Auxin-binding protein 1 from Arabidopsis thaliana poses a mixed chemical problem. The site is built mostly from loops, with charges of both signs and exposed backbone lying among prolines and aromatic rings. A binder, here a nanobody, has to cover the nonpolar surface while finding partners for the polar groups it takes out of water.

Target sequence: APCPINGLPIVRNISDLPQDNYGRPGLSHMTVAGSVLHGMKEVEIWLQTFAPGSETPIHRHSCEEVFVVLKGSGTLYLAETHGNFPGKPIEFPIFANSTIHIPINDAHQVKNTGHEDLQVLVIISRPPIKIFIYEDWFMPHTAARLKFPYYWDEQCIQESQKDEL

Starting nanobody: EVQLVESGGGVVQPGRSLRLSCAASGFTVSSKSMHWVRQAPGKGLEWIGNIYSNGVTYYNPSLKSLVTISRDDSTNTLYLQMNSLRAEDTAIYYCAKERYGFGFFKFDEEDFYWGKGTLVTVSS

All structures and binding effects here are computed, and would take experiments to confirm. Residues are numbered sequentially along each chain, not by an antibody scheme. Each variant is made from, and compared with, the best design so far, called the incumbent.

## Variant 1: F105I and K106L

In the binder's CDR3, Phe105 rests against target Ile133, Arg145, Lys147 and Tyr150, and Lys106 against target Tyr22. Making both aliphatic is predicted to be harmful. Leu106 spreads over target Tyr22, Gly23 and Arg24, but Ile105 keeps only Lys147. Lost aromatic packing may be the cost, though the two mutations cannot be separated.

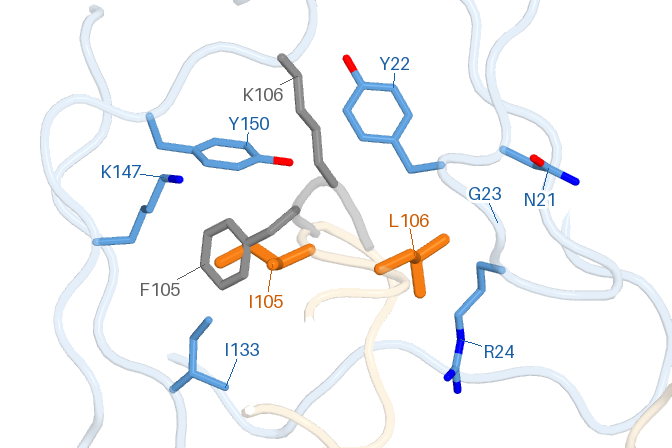
F105I and K106L near target Tyr22, Arg24, Ile133 and Lys147, with old side chains gray, new ones orange and target residues blue. Throughout, dashed lines are the polar contacts of just the one model drawn; the text follows the consensus of the predictions, so the two can differ.

## Variant 2: Y100I and G101R

Tyr100 of CDR3 lies against target Ile133, Tyr134, Glu135 and Arg145, while the backbone of Gly101 hydrogen-bonds to target Arg24. This pair is expected to hurt badly. The variant cannot be placed reliably on the target, so there are no contacts to interpret. Losing the ring and bringing a positive charge near Arg24 are both plausible causes.

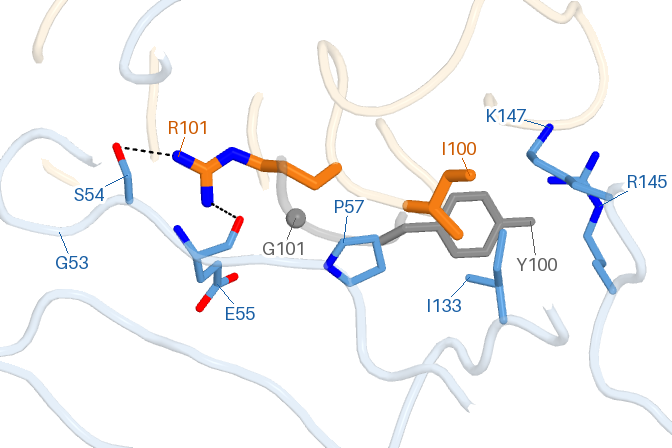
Y100I and G101R with target Glu55, Pro57, Ile133 and Arg145.

## Variant 3: G101N and D111Y

These CDR3 mutations replace Gly101, the backbone partner of target Arg24, and Asp111, which forms a salt bridge with target Arg145. Together they are predicted to be harmless, with no gain, and are not kept. The pose shifts: Asn101 hydrogen-bonds to Arg24 and the backbone of target Glu55 and Thr56, and Tyr111 to Arg145. The new bonds may offset the lost salt bridge.

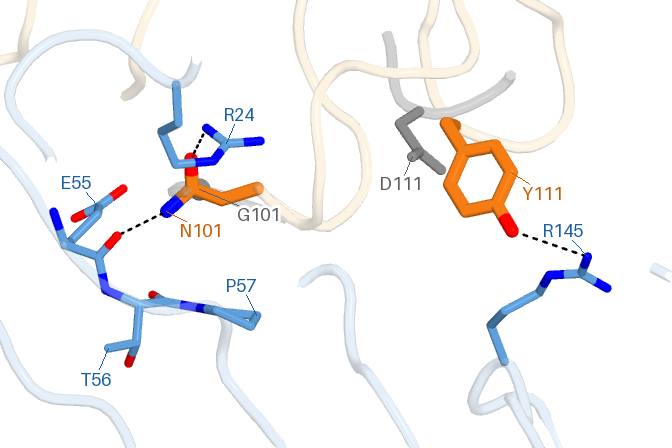
G101N and D111Y with target Arg24, Glu55, Thr56 and Arg145.

## Variant 4: Y52W and F105Q

Tyr52 in CDR2 hydrogen-bonds to the backbone of target Pro25 and covers Gly53 and Ser54. Binder Phe105 meets target Ile133, Arg145, Lys147 and Tyr150. The double mutation is expected to hurt. Trp52 keeps the packing without the bond, while Gln105 moves toward target Tyr22, Trp152 and Glu154, and binder Phe104 loses its backbone bond to target Tyr150. Either loop could be responsible.

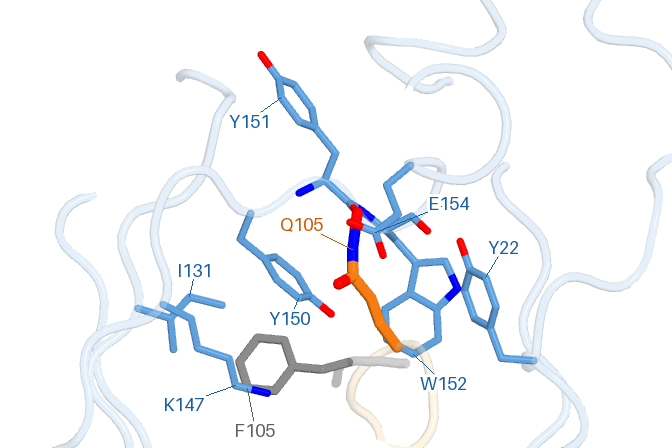
F105Q among target Tyr22, Tyr150, Trp152 and Glu154.

## Variant 5: G101M

Binder Gly101, bonded through its backbone to target Arg24, now changes alone. Methionine is predicted to be harmful here. The bond survives, but binder Tyr100 loses target Tyr134, and binder Phe102 loses target Leu27 and a backbone bond to Glu55. The added bulk may sit poorly with its present neighbors.

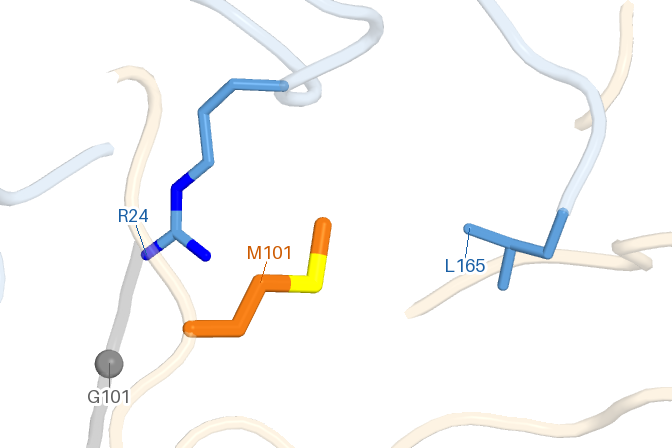
G101M with target Arg24 and Leu165, the old binder laid onto the new pose.

## Variant 6: N54T

Asn54 in CDR2 only grazes target Pro52 and Gly53. Threonine is expected to make little difference, and the incumbent stays. Thr54 sits against Gly53 and hydrogen-bonds to its backbone, and binder Ser53 gains a bond to target Glu55. Contacts lost in CDR3 may cancel these gains.

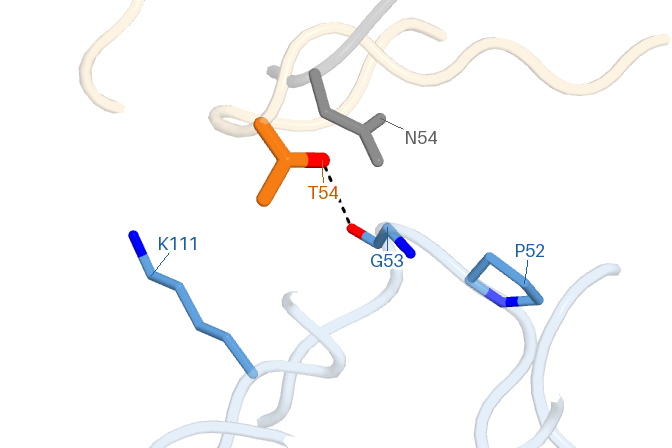
N54T beside target Pro52, Gly53 and Lys111.

## Variant 7: Y58Q

Tyr58 in CDR2 touches target Ala51 and hydrogen-bonds to the backbone of Pro52. The change to glutamine is predicted to be harmful. Gln58 gives up both contacts and leans on target Pro25, suggesting that a flexible amide cannot replace a hydroxyl held out on a rigid ring.

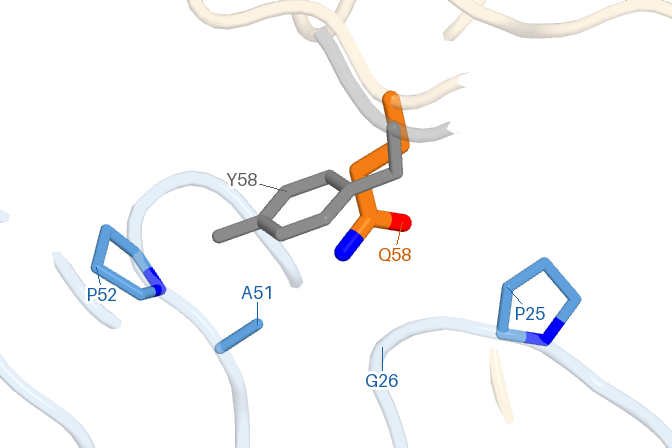
Y58Q with target Pro25, Ala51 and Pro52.

## Variant 8: K32H

Lys32 in CDR1 donates a hydrogen bond to the backbone of target Glu135. Histidine is predicted to be harmless but no improvement, and is not kept. His32 makes no lasting target contact, so the lysine's bond probably contributes little.

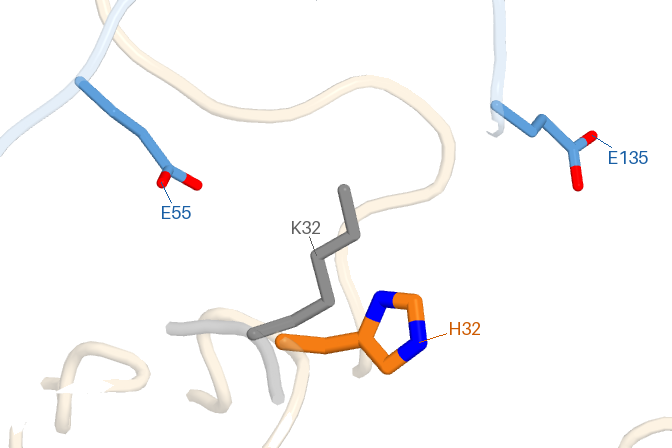
K32H with target Glu55 and Glu135.

## Variant 9: K106F

Lys106 in CDR3 lies along target Tyr22. A phenylalanine here is expected to hurt. Phe106 keeps Tyr22, adds target Trp152 and Glu154, and bonds through its backbone to target Arg24, so lost contacts do not explain the result. A positive charge may simply suit the surroundings of Glu154 better.

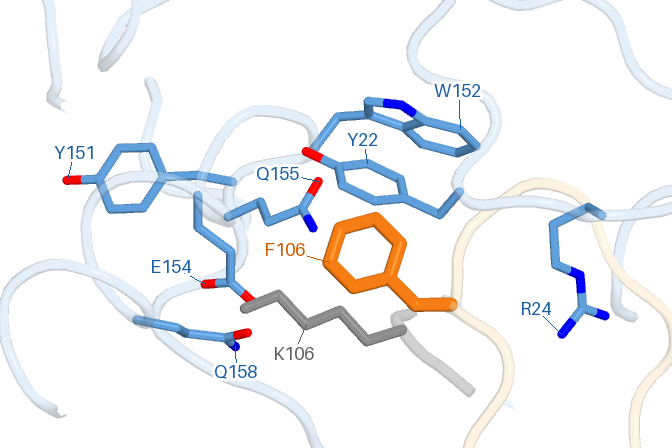
K106F among target Tyr22, Arg24, Trp152 and Glu154.

## Variant 10: E98Q

Glu98 in CDR3 forms a salt bridge with target Arg24. Swapping its carboxylate for an amide is predicted to be harmful. Gln98 has no stable target partner, and Arg24 bonds to the backbone of binder residues 103 to 105. Because the side chain's size barely changes, the charge is probably what matters.

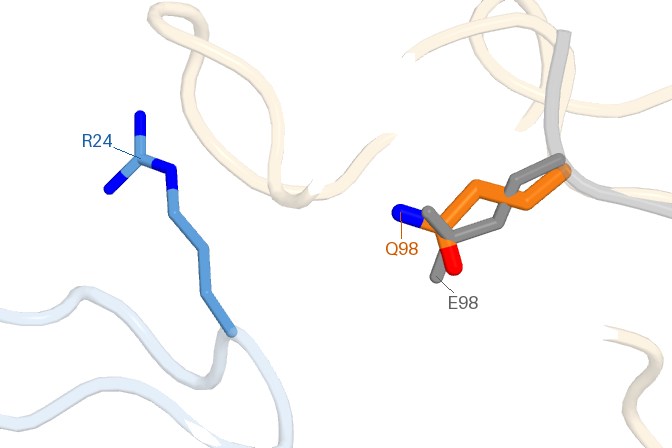
E98Q with target Arg24.

## Variant 11: S33N and N54T

Ser33 in CDR1 has no regular target contact, and Asn54 in CDR2 just brushes target Pro52 and Gly53. The pair is expected to help slightly and becomes the incumbent. Thr54 again bonds to the Gly53 backbone, binder Tyr52 and Ser53 engage target Glu55, and binder Val56 meets Pro52. N54T alone is neutral, so Asn33 may tip the balance, although its faint contact with Glu55 hardly explains how.

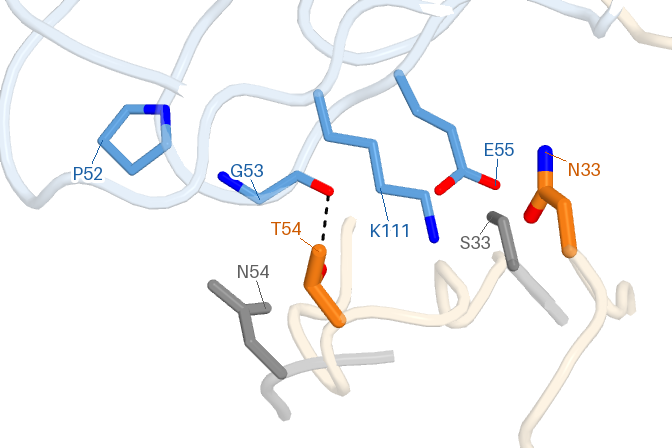
S33N and N54T with target Pro52, Gly53, Glu55 and Lys111.

## Variant 12: K32Y and Y100F

Binder Lys32 bonds to the backbone of target Glu135, and binder Tyr100 covers target Ile133, Glu135 and Arg145. Changing both is expected neither to help nor to hurt, so the incumbent stands. Tyr32 only skims target Glu135 and Asp136, while Phe100 keeps the old packing and adds target Tyr134. The hydroxyl at position 100 appears dispensable.

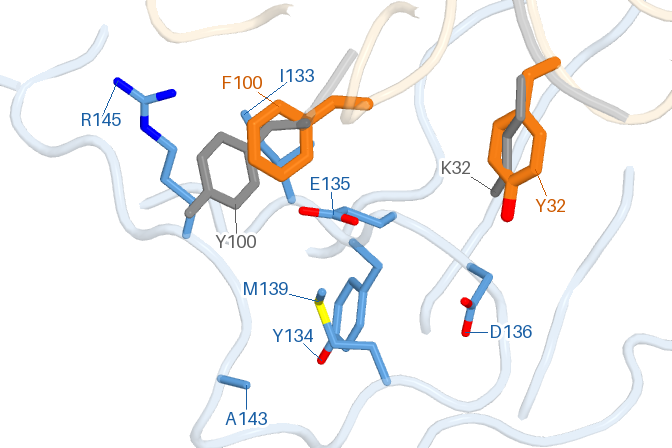
K32Y and Y100F with target Ile133, Glu135, Asp136 and Arg145.

## Variant 13: Y100F and G101M

In the incumbent, Tyr100 rests on target Ile133, Glu135 and Arg145, and Gly101 makes only glancing contact with target Pro57. This combination is predicted to be helpful, and both mutations are carried forward. Phe100 adds target Met139, the Met101 backbone bonds to target Arg24, and binder Asp108 pairs with Arg145. Binder Phe104 meanwhile leaves target Pro57 and His59.

Since G101M alone is expected to hurt the starting design, its effect seems to depend on context. Phe100, perhaps with Asn33 and Thr54, may let the loop settle differently around the methionine.

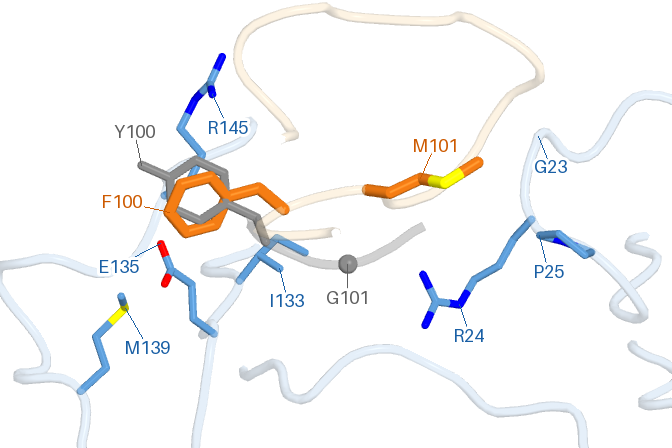
Y100F and G101M with target Arg24, Ile133, Met139 and Arg145.

## Variant 14: Y52F

Binder Tyr52 contacts target Pro25, Ser54 and Glu55 and hydrogen-bonds to the Pro25 backbone. Removing its hydroxyl is predicted to be harmless, though with no gain the incumbent keeps tyrosine. Phe52 loses the bond, retains the packing and adds target Gly53, suggesting that the ring does most of the work.

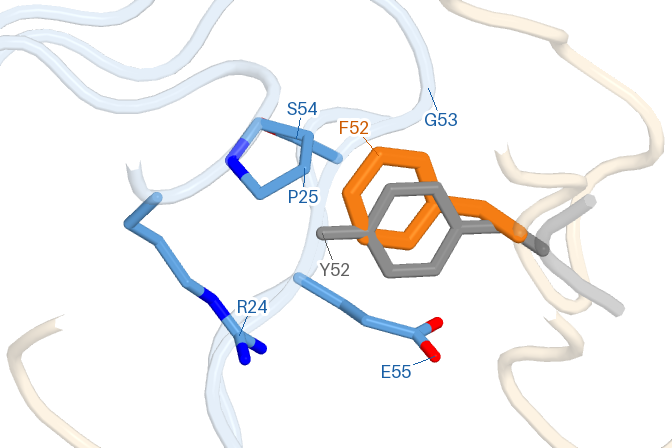
Y52F with target Pro25, Gly53, Ser54 and Glu55.

## Variant 15: D111E

Binder Asp111 now forms salt bridges with both Arg145 and Lys147 of the target. Lengthening it by one methylene is expected to hurt. Glu111 holds only Arg145, and binder Asp108 loses its own bridge to that arginine. The shorter acid probably fits this charge network better. Tyrosine is tolerated in variant 3, but with a second mutation and no Lys147 bridge to lose.

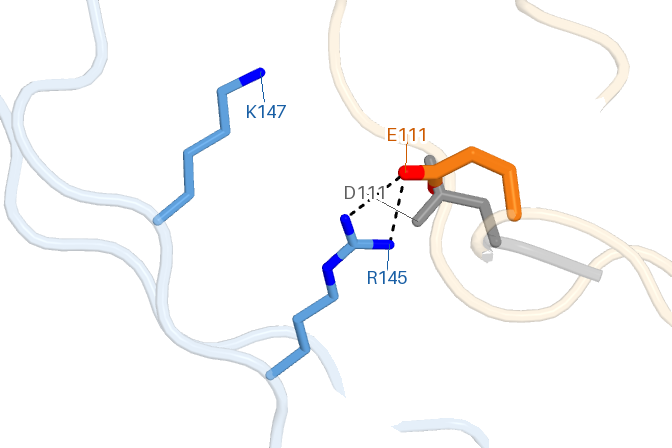
D111E with target Arg145 and Lys147.

## Variant 16: Y58W

Binder Tyr58 lies across target Pro25, Gly26 and Ala51 and bonds to the backbone of Pro52. The larger ring is predicted to be harmful. Trp58 preserves the packing but not the hydrogen bond. Glutamine loses the same bond, which points to a role for the tyrosine hydroxyl.

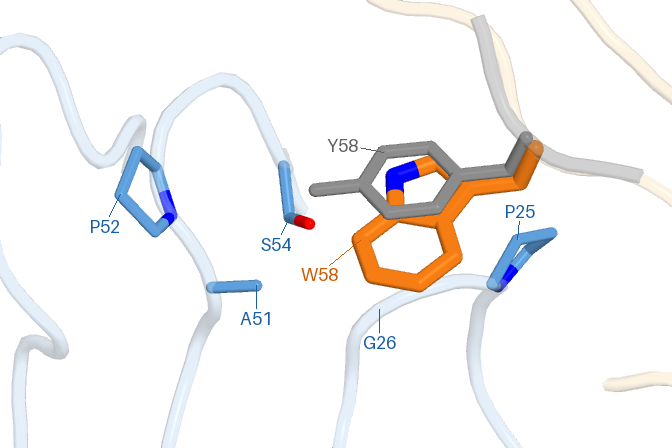
Y58W with target Pro25, Gly26, Ala51 and Pro52.

## Variant 17: K32Y

Binder Lys32 still bonds to the backbone of target Glu135. Tyrosine is expected to help, and this variant becomes the incumbent. Tyr32 both presses against target Asp136 and hydrogen-bonds to it. In variant 12 it scarcely reaches that residue, and the two designs differ only at position 101, so Met101 may support a geometry in which the tyrosine can engage.

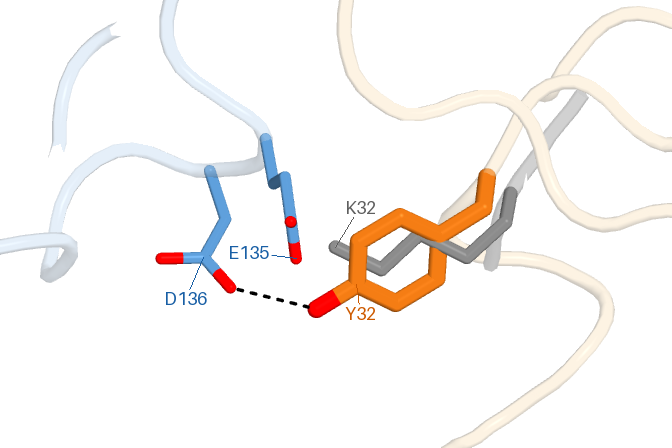
K32Y with target Glu135 and Asp136.

## What the target wants

The best design carries K32Y, S33N, N54T, Y100F and G101M. It is predicted to be far better than the start, and its interface is modelled with confidence.

Final sequence: EVQLVESGGGVVQPGRSLRLSCAASGFTVSSYNMHWVRQAPGKGLEWIGNIYSTGVTYYNPSLKSLVTISRDDSTNTLYLQMNSLRAEDTAIYYCAKERFMFGFFKFDEEDFYWGKGTLVTVSS

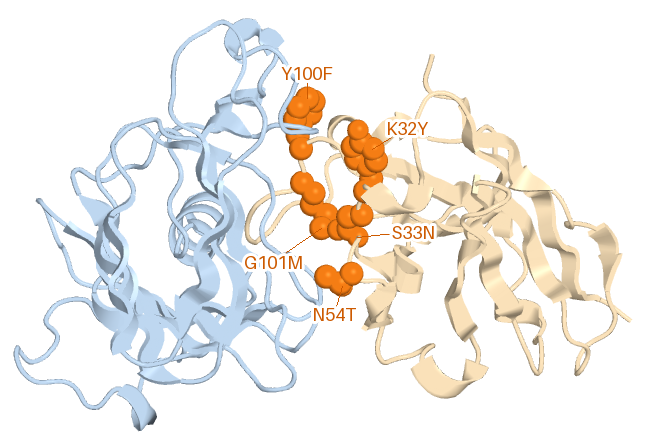
The whole final complex, with the target pale blue, the binder pale orange and side chains that differ from the start as orange spheres.

The predictions favor a CDR3 that matches the target's charges. Binder Glu98 pairs with target Arg24, and the short Asp111 with target Arg145 and Lys147. Binder Lys97 and Arg99, neither of them varied, pair with target Glu135, and binder Lys106 with target Glu154.

They also favor aromatic rings for packing. Binder position 100 takes tyrosine or phenylalanine against target Ile133 and Arg145. In the final model, binder Phe102 occupies the patch of target Pro57, His59, Ile131, Tyr150 and Trp152 that binder Phe104 holds at the start. In CDR2, either tyrosine or phenylalanine serves at position 52, whereas position 58 prefers tyrosine, which like Thr54 bonds to exposed target backbone.

The predictions argue against neutralizing binder Glu98, lengthening Asp111, replacing Tyr58 or making Lys106 hydrophobic. Removing the ring at position 100 or 105 also looks unfavorable, though only paired mutations test this. Binder Tyr32 and Met101 are favored together with Phe100, so a mutation that brings no predicted gain in one background can be worth retrying once other positions change.